# An antibody Fv against an IS30-like helix-turn-helix domain

A lysine projects from a helix of the target and meets three aspartates of the starting antibody. The target is a transposase IS30-like HTH domain-containing protein from Bacillota. All structures and binding effects here are predicted; none is measured.

Target sequence: MRLTGKYRYLTFEDRKKIEAWHLLGDRPVDIAARLSVHHTTIYKELQRGATGALDANQREGYSAELAERRLRESFKRRGKRAPAAQ

Starting Fv: VH: QVQLVESGGGVVRPGRSLRLSCAASGFTFSDYDMNWVRQAPGKGLEWVAYIDDEVLLIYYRDSVKGRFTISRDDSKNTLYLQMNSLRTEDTAVYYCARVDLLRTPSGFIQPVPLVWGLGTTVTVSS VL: DIVMTQSPLSLSVTPGEPASISCRSSQSLHFFFGNNLLDWYLQKPGHSPQLLIYLASNRASGVPDRFSGSGSGTEYTLKISRVEAEDVGVYYCMQDYSIRLTFGQGTKLEIK

The two are predicted to dock like this:
């Protein structure tokens, strides 16, 4: 099944990879390429999991666990089911 | 029948405010990122603002930042543009545009503004 | 922001003849896997814009095969193999490499 208006959905495993690569200082466009997603997907994800504190690279930190929790909370608040993997 | 209909345009003096609405029908509005794009009389297209489906990302062109506010109300299937401190250079037809995901033969997926409204005219003059 | 420069800005074509429109970006629009994040729109007189070409070379649904797009990096071309009366309007290239979308100035196509 393919959802109109959505990209490939990120899994929690994808989020853990993003977390690791982001901590290494990698750019969002390079993370997107490795996951075969459009780089806007990564910009949205980095915002979803933003920790509110600087990491060791002096950038806004990202947490895969926080992103996953916020995604679930967002679906509940909006009355939507979590997207299915494609 | 997917449809976007803008409203709220009008003639106002500089410094005043207007709120534009974009009413969506025929699709699940909450699934889509949205843009406002404007076109001054006799001129080309100019992007104004972007909002994603989750309201995680909001972006403005520099010339409207601090004066315009893009927002959405998914319960009403409506996109908004609040325009404060209007200037003569804001005179334009304003379009809302739905971002669709288009697939290439190789399987790459591209978000692109595909569905456009009819536009609403804003005129700012002394 | 990424500046998009179109040429020519105006084009007058005899029906049945080809037309070619160029677009240049101030930076590369190349994304991984050979994808170039450049789209072409047509705005017919009195109408809102309609998508013609996405990712430099892919025709949108319902677009006749006389329209084709090519190019990569910073230089792109839209070609119409045989111009018809219904092709009149203003053509825009647009980059969506950035969320901050930017358009070329537009190319007005008229029939002679």
């Amino acid at each position: 099944m393919r959802l109109t208006g959505k990209y490939r959905y990120l899994t929690f495993e994808d989020r853990k990879k993003i977390e690791a690569w982001h901590l290494l200082g990698d750019r969002p466009v390079d993370i997107a390429a490795r996951l075969s997603v459009h780089h806007t997907t990564i910009y949205k994800e980095l915002q979803r999991g933003a920790t509110g504190a600087l990491d060791a690279n002096q950038r806004e930190g990202y947490s895969a666990e926080l992103a996953e929790r916020r995604l679930r909370e967002s679906f509940k608040r909006r009355g939507k089911r979590a997207p299915a993997a494609q | 029948q997917v449809q976007l209909v803008e409203s709220g345009g009008g003639v106002v003096r500089p410094g005043r405010s207007l709120r534009l609405s974009c009413a969506a029908s025929g699709f699940t509005f909450s699934d889509y990122d949205m843009n406002w794009v404007r076109q001054a009389p006799g001129k080309g297209l100019e992007w104004v603002a972007y909002i994603d489906d989750e309201v995680l990302l909001i972006y403005y062109r520099d010339s409207v930042k601090g004066r315009f506010t893009i927002s959405r109300d998914d319960s009403k299937n409506t996109l908004y543009l609040q325009m404060n401190s209007l200037r003569t250079e804001d005179t334009a037809v304003y379009y809302c545009a739905r971002v669709d995901l288009l697939r290439t033969p190789s399987g790459f997926i591209q978000p692109v503004p595909l569905v456009w409204g009819l536009g609403t005219t804003v005129t700012v003059s002394s | 922001d990424i500046v998009m420069t179109q040429s020519p800005l105006s084009l007058s074509v005899t029906p049945g003849e080809p037309a070619s429109i160029s677009c240049r970006s101030s930076q590369s629009l190349h994304f991984f896997f050979g994808n170039n994040l450049l789209d072409w729109y047509l705005q017919k007189p009195g109408h809102s814009p309609q998508l013609l070409i996405y990712l430099a070379s892919n025709r949108a649904s319902g677009v006749p095969d006389r329209f084709s797009g090519s190019g990569s990096g910073t230089e792109y071309t839209l070609k119409i193999s045989r111009v018809e009366a219904e092709d009149v309007g203003v053509y825009y290239c647009m980059q969506d490499y950035s969320i901050r979308l930017t358009f070329g100035q537009g190319t007005k196509l008229e029939i002679k």

Numbering runs sequentially along each chain, without an antibody scheme. The lysine is target Lys44, and its partners are heavy-chain Asp33, Asp52 and Asp53. CDR-H3 lies against target Tyr7 and His38, while the light chain covers target Ala33, His39 and Thr40. Each candidate is built on and compared with the reference, the best design so far.

## Heavy-chain leucine 57 to glutamine, light-chain tyrosine 97 to leucine

With these substitutions, predicted binding goes down sharply. Heavy-chain Leu57 rests on target Tyr43 and Lys44, and light-chain Tyr97 makes a backbone hydrogen bond with target His39. The candidate cannot be placed reliably, so the damage could lie on either side.

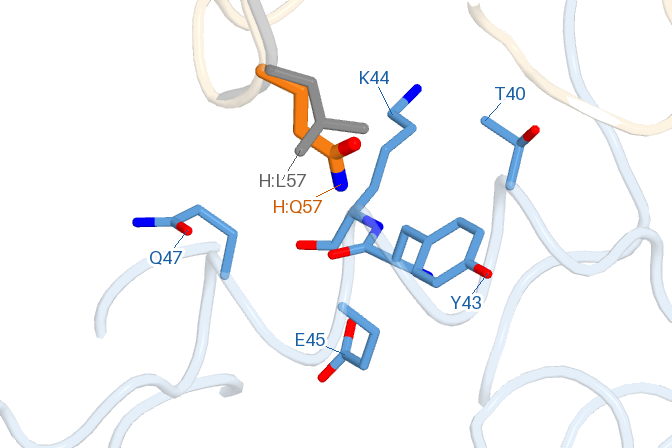
Heavy-chain leucine 57 (gray) to glutamine (orange), overlaid on the earlier pose, with target Tyr43 and Lys44 in blue. Here and below, any dashes link polar atoms that lie close in one sampled model; some don't hold up in repeat predictions, and the text doesn't count them.

## Heavy-chain aspartate 53 to tyrosine and proline 111 to tyrosine

In the model, the two tyrosines move binding steeply downward. Heavy-chain Asp53 forms a salt bridge with target Lys44, and Pro111 sits against target His38. No dependable pose emerges; lost charge and added bulk are both plausible causes.

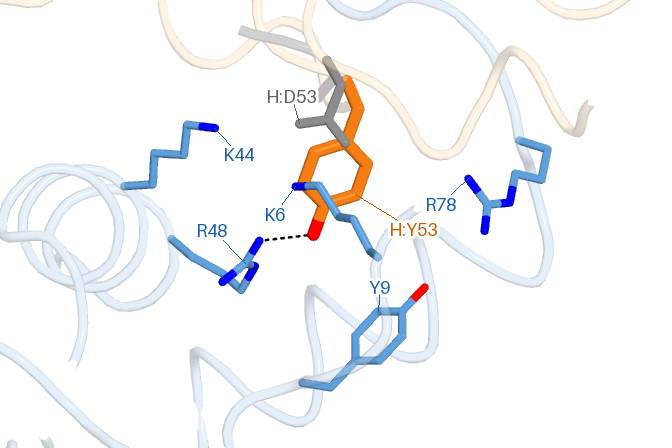
Heavy-chain aspartate 53 to tyrosine, with target Lys44, Arg48 and Arg78.

## Heavy-chain serine 30 to aspartate and leucine 101 to glycine

This candidate is predicted to enhance affinity and becomes the reference. Heavy-chain Asp30 keeps the backbone hydrogen bonds with target Arg78 and Lys80 and now also lies against that lysine, a suitable neighbor for an acid. Gly101 gives up leucine's packing on target Tyr7, but heavy-chain Phe108 gains target Ser36 and Val37, and Ile109 gains target Arg8. Glycine may let the loop settle differently, though either substitution could be responsible.

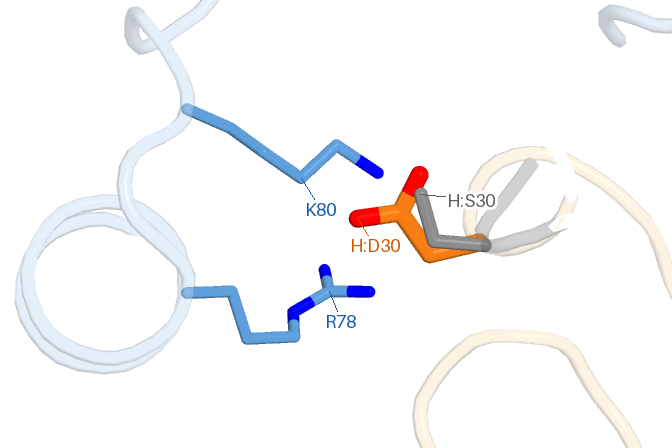
Heavy-chain serine 30 to aspartate, with target Arg78 and Lys80.

## Heavy-chain leucine 56 to isoleucine and glycine 101 to lysine

If both are made, binding is expected to be much poorer. Heavy-chain Leu56 spans target Gln47 and Arg48, whereas isoleucine, branched nearer the backbone, reaches only the arginine. The new lysine meets target Tyr7. The pose shifts, adding light-chain contacts but separating heavy-chain Tyr32 from target Gly5 and Leu57 from target Tyr43.

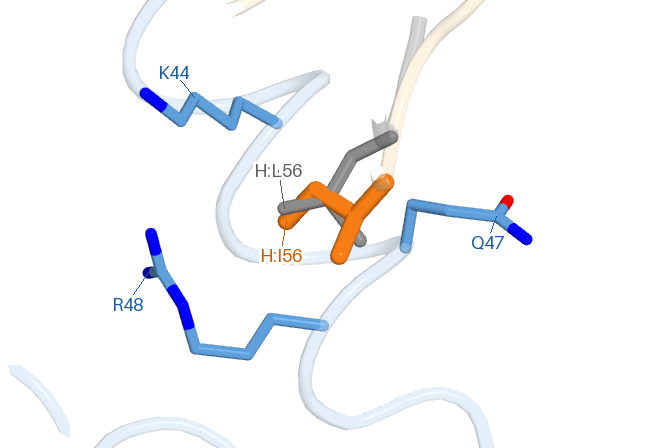
Heavy-chain leucine 56 to isoleucine, with target Lys44, Gln47 and Arg48.

## Heavy-chain glutamate 54 to tryptophan and leucine 56 to glutamate

This Fv is a far weaker predicted binder than the reference. It removes the heavy-chain Glu54 salt bridge to target Arg48 and the leucine packed alongside, and finds no convincing pose. An acid two positions along apparently cannot compensate.

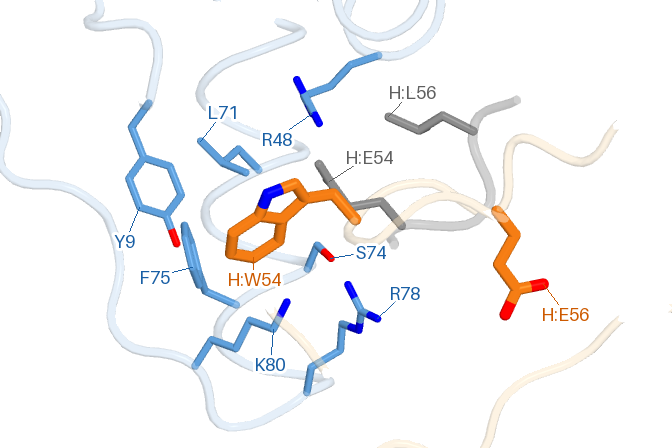
Heavy-chain glutamate 54 to tryptophan and leucine 56 to glutamate, with target Arg48, Leu71 and Arg78.

## Heavy-chain isoleucine 109 to tryptophan, light-chain phenylalanine 32 to isoleucine

Predicted binding stays about level, and neither substitution is kept. The tryptophan holds target Tyr7 but loses Arg8. Light-chain Ile32 keeps target Ala33 and adds Ser36, while light-chain Phe31 leaves target Val29. Gains and losses may simply cancel.

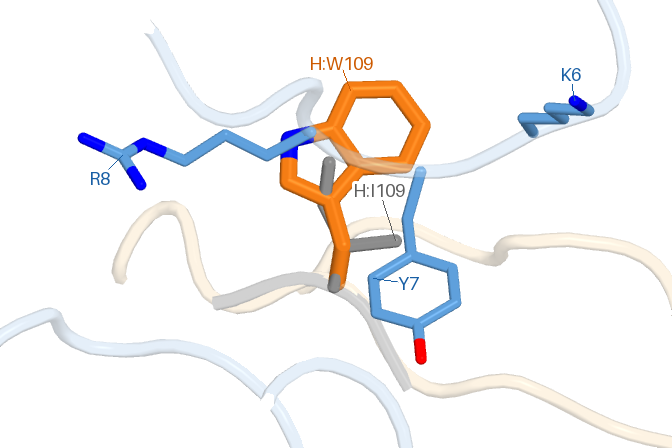
Heavy-chain isoleucine 109 to tryptophan, with target Tyr7 and Arg8.

## Heavy-chain leucine 56 to glutamine and aspartate 100 to leucine

Modelled binding after this pair falls far below the reference. Heavy-chain Asp100 only grazes target Leu3 through Gly5, whereas Leu56 lies on target Gln47 and Arg48. A polar amide may cover their aliphatic stems less well, but there is no trustworthy pose to check.

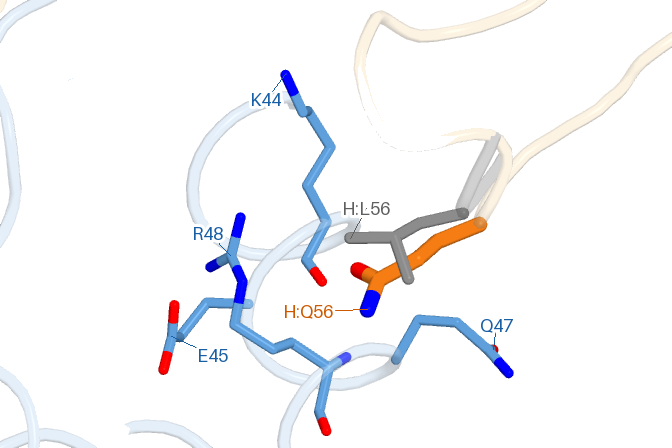
Heavy-chain leucine 56 to glutamine, overlaid on the earlier pose, with target Gln47 and Arg48.

## Heavy-chain aspartate 53 to glycine and glutamate 54 to methionine

This candidate is computed to lower affinity greatly. The two acids pair with target Lys44 and Arg48 respectively, and neither replacement can form a salt bridge. That loss is the likely cause, although the new pose is uncertain.

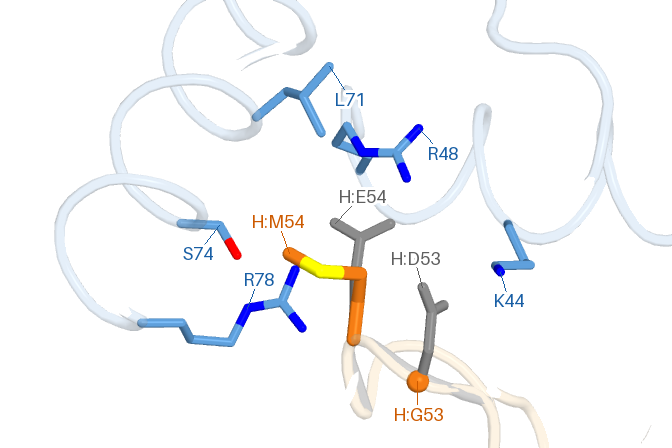
Heavy-chain aspartate 53 to glycine and glutamate 54 to methionine, overlaid on the earlier pose, with target Lys44 and Arg48.

## Heavy-chain leucine 114 to isoleucine, light-chain leucine 37 to tyrosine

With both in place, expected binding is poorer. Heavy-chain position 114 has no stable target contact either way. Light-chain Leu37 skims target His38, while the larger tyrosine packs against target His39 and may push the Fv aside. In the shifted pose, heavy-chain Gln110 gains a hydrogen bond to target His38, but heavy-chain Tyr32 and Phe108 lose packing.

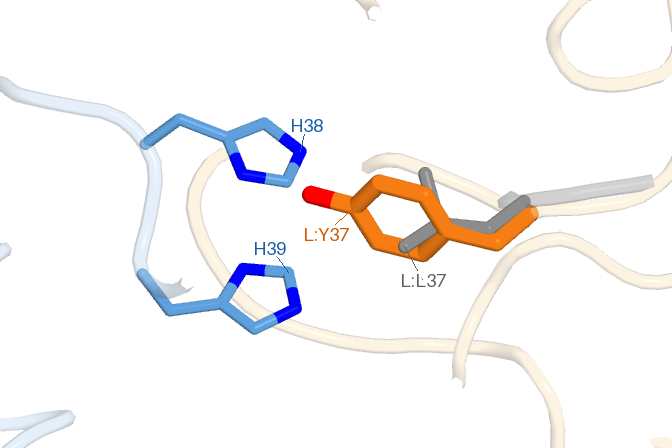
Light-chain leucine 37 to tyrosine, with the old binder overlaid on the new pose beside target His38 and His39.

## Heavy-chain tyrosine 32 to serine, light-chain phenylalanine 33 to methionine

Here predicted binding goes down. Heavy-chain Tyr32 covers target Gly5, and light-chain Phe33 brushes target Ala33 and Ser36; neither replacement holds a contact. The Fv moves, costing the heavy-chain Asp31 salt bridge to target Lys80 and the Phe108 packing on target Ser36 and Val37.

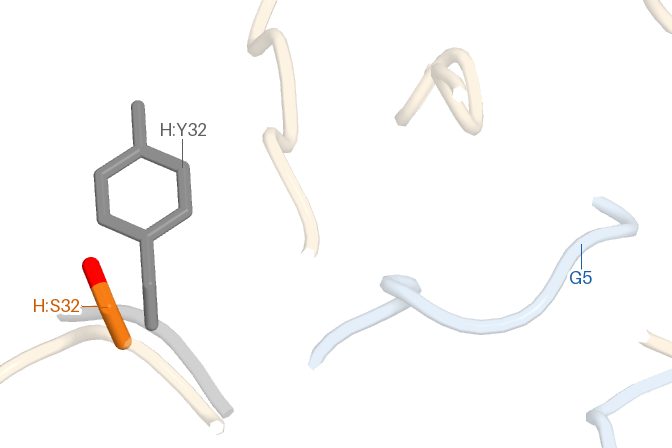
Heavy-chain tyrosine 32 to serine, with target Gly5.

## Heavy-chain aspartate 52 to asparagine and aspartate 100 to glutamate

The model has binding dropping steeply after these conservative substitutions. Heavy-chain Asp52 both packs and pairs with target Lys44, and asparagine keeps its shape without its charge. That is the natural suspect, but with no reliable pose, the longer acid at peripheral position 100 cannot be excluded.

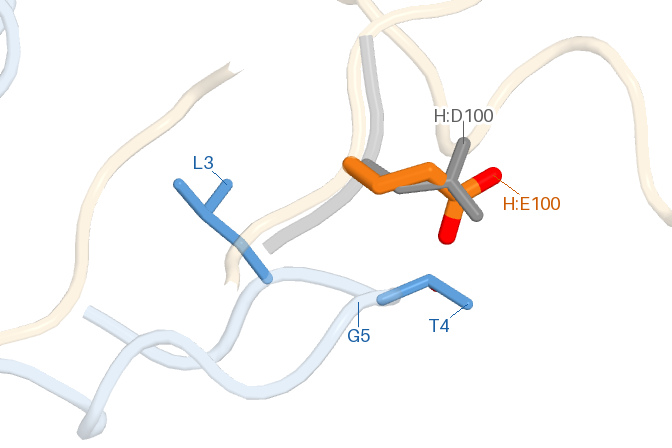
Heavy-chain aspartate 100 to glutamate, with target Leu3, Thr4 and Gly5.

## Light-chain phenylalanine 32 to isoleucine and serine 98 to aspartate

This Fv is a stronger predicted binder and becomes the reference. Light-chain Ile32 again touches target Ala33 and Ser36, as Phe31 leaves target Val29. Light-chain Asp98 has no lasting contact, where serine just reaches target His39. The same isoleucine gave no net gain alongside heavy-chain Trp109, so added negative charge near a basic target may help, but the contacts do not settle it.

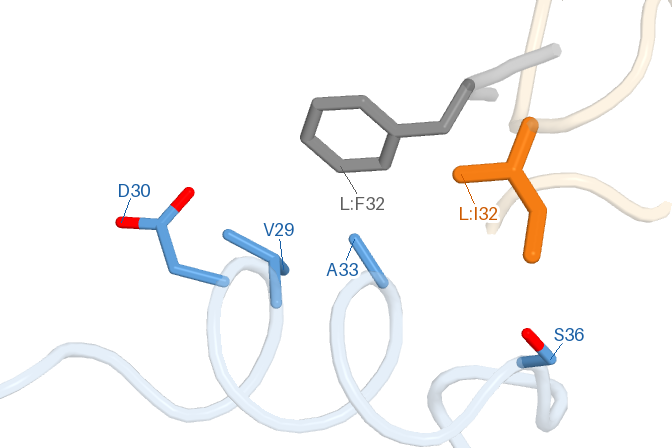
Light-chain phenylalanine 32 to isoleucine, with target Val29, Ala33 and Ser36.

## Heavy-chain aspartate 33 to isoleucine and leucine 56 to phenylalanine

This pair is predicted to be strongly affinity-lowering. Heavy-chain Asp33 hydrogen-bonds to target Tyr7 and pairs with target Lys44, neither of which isoleucine can do. Phenylalanine may also be too bulky for leucine's place on target Lys44, Gln47 and Arg48. No credible pose is available to separate these effects.

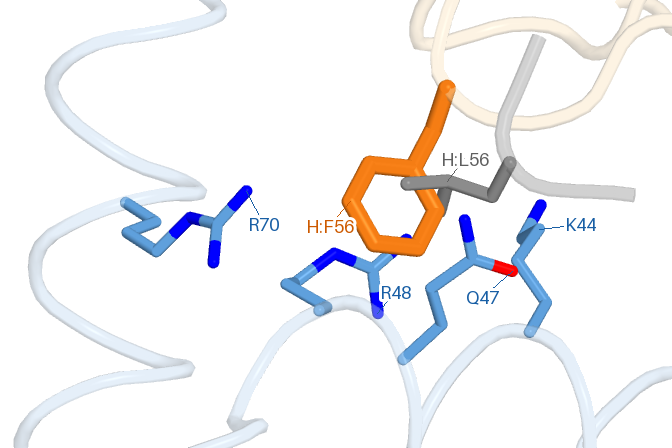
Heavy-chain leucine 56 to phenylalanine, with target Lys44, Gln47 and Arg48.

## Heavy-chain arginine 103 to isoleucine, light-chain alanine 60 to proline

If these are made, binding is expected to be comparable, and the reference stands. Neither original residue steadily engages the target. The isoleucine only brushes target Arg2, and the proline gains no contact.

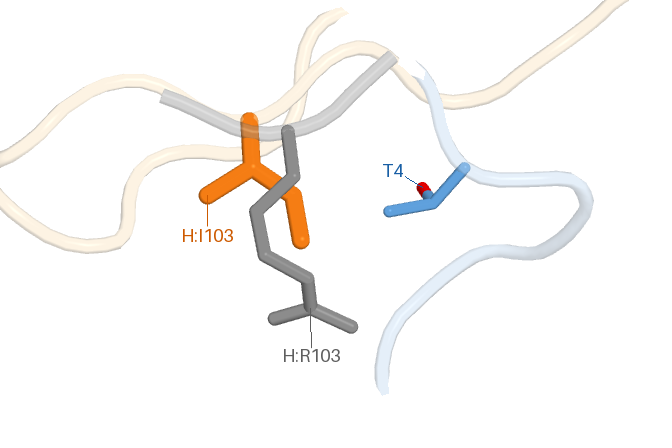
Heavy-chain arginine 103 to isoleucine, with target Thr4.

## Heavy-chain glycine 101 to lysine, light-chain tyrosine 97 to histidine

This candidate is modelled as a much weaker binder. The histidine keeps the backbone hydrogen bond with target His39 but loses tyrosine's packing there. The lysine scarcely reaches target Tyr7, while heavy-chain Asp31 loses its salt bridge to target Lys6 and Tyr32 leaves target Gly5. Both candidates with heavy-chain Lys101 fare badly, suggesting that a long cation suits this basic stretch poorly, though it is never tested alone.

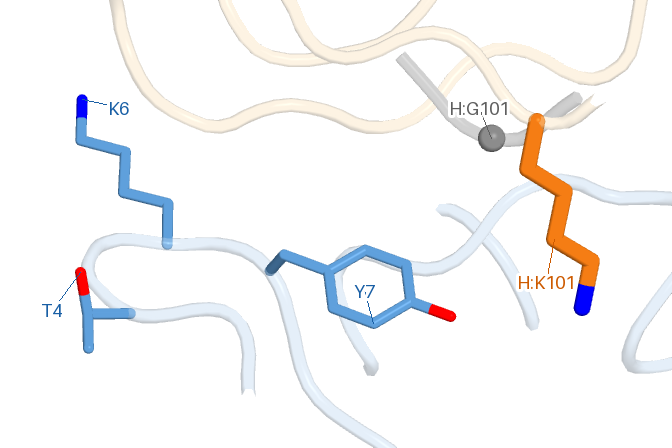
Heavy-chain glycine 101 to lysine, with target Thr4, Lys6 and Tyr7.

## Heavy-chain arginine 103 to isoleucine, light-chain phenylalanine 33 to lysine

Predicted binding goes up, and both substitutions enter the reference. Heavy-chain position 103 has no steady contact before or after. Light-chain Lys33 merely grazes target Ser36, where phenylalanine packs, and heavy-chain Asp31 loses target Lys6. These contacts do not explain the gain. The earlier level result with heavy-chain Ile103 points tentatively to the lysine.

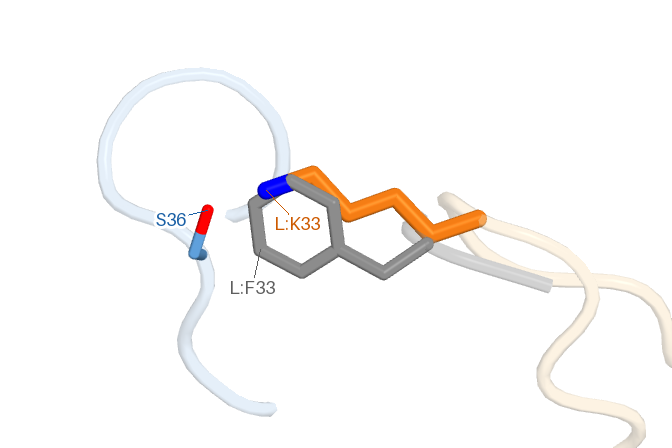
Light-chain phenylalanine 33 to lysine, with target Ser36.

## Heavy-chain valine 99 to aspartate, light-chain isoleucine 32 to phenylalanine

By the model, binding moves downward with this pair. The restored phenylalanine touches target Ala33 and Ser36 as isoleucine does, and heavy-chain position 99 has no stable contact either way. The contacts offer no explanation, though a charge at the base of CDR-H3 might disturb that loop.

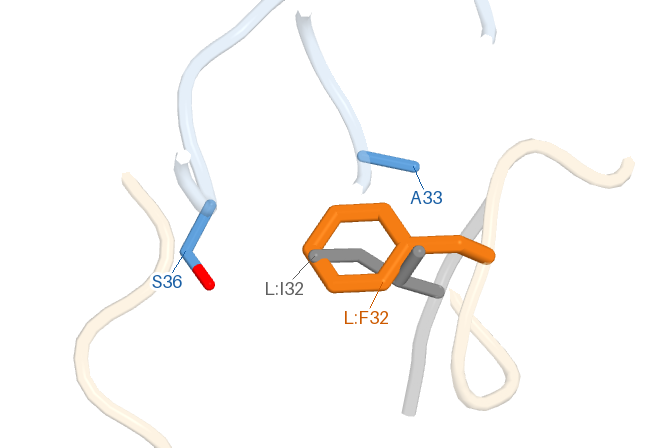
Light-chain isoleucine 32 to phenylalanine, with target Ala33 and Ser36.

## Heavy-chain aspartate 52 to serine, light-chain phenylalanine 31 to tyrosine

This candidate is computed to lose a great deal of affinity. The serine still touches target Lys44, but the salt bridge is gone. The tyrosine gains hydrogen bonds to the backbone of target Ala33 and Val37 while losing Ala32. Both neutral replacements of heavy-chain Asp52 accompany large losses, which suggests its charge matters.

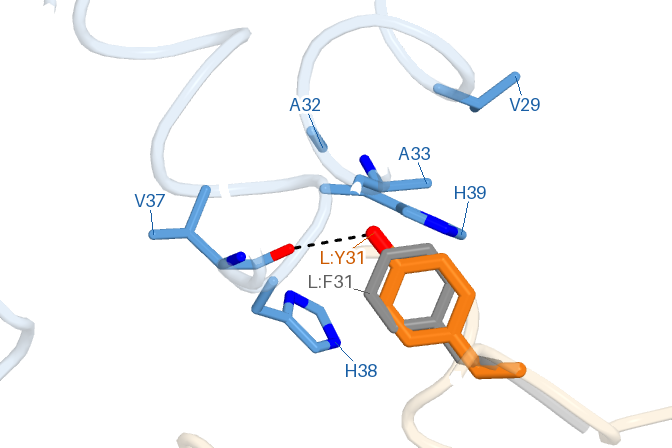
Light-chain phenylalanine 31 to tyrosine, with target Ala32, Ala33, Val37 and His39.

## The resulting Fv

The best design carries heavy-chain Asp30, Gly101 and Ile103 with light-chain Ile32, Lys33 and Asp98. It is predicted to bind far better than the start, with moderate confidence in its interface.

Final Fv: VH: QVQLVESGGGVVRPGRSLRLSCAASGFTFDDYDMNWVRQAPGKGLEWVAYIDDEVLLIYYRDSVKGRFTISRDDSKNTLYLQMNSLRTEDTAVYYCARVDGLITPSGFIQPVPLVWGLGTTVTVSS VL: DIVMTQSPLSLSVTPGEPASISCRSSQSLHFIKGNNLLDWYLQKPGHSPQLLIYLASNRASGVPDRFSGSGSGTEYTLKISRVEAEDVGVYYCMQDYDIRLTFGQGTKLEIK

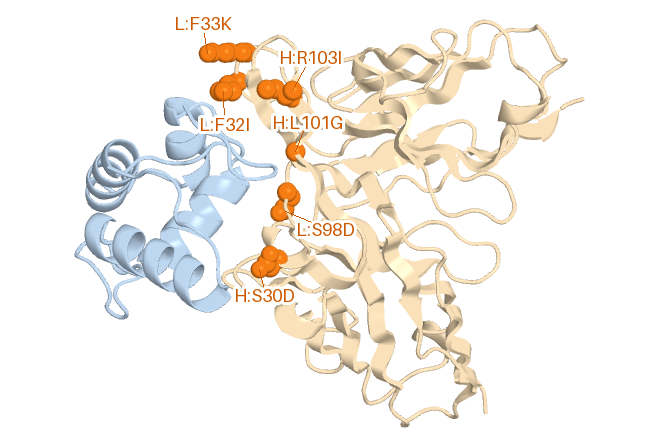
The final complex, with the target pale blue, the binder pale orange and side chains that differ from the start as orange spheres.

## What this target wants

The predictions favor acids facing the target's basic residues: heavy-chain Asp33, Asp52 and Asp53 around target Lys44, Glu54 at target Arg48, and Asp30 and Asp31, both finally paired with target Lys80. Alongside, they favor leucines at heavy-chain 56 and 57, covering target Tyr43, Lys44, Gln47 and Arg48.

In CDR-H3, the favored design has glycine at 101, with hydrophobic Phe108, Ile109 and Pro111 against target Leu3, Tyr7, Val37 and His38. Its light chain places aromatic Phe31 and Tyr97 on target His39, aliphatic Ile32 on target Ala33 and Ser36, and Ile99 on target Thr40.

The predictions disfavor neutralizing the acids at target Lys44 and Arg48, reshaping heavy-chain Leu56, or placing lysine at heavy-chain 101. Every candidate changes two residues, so these preferences are inferences, firmest where several candidates agree.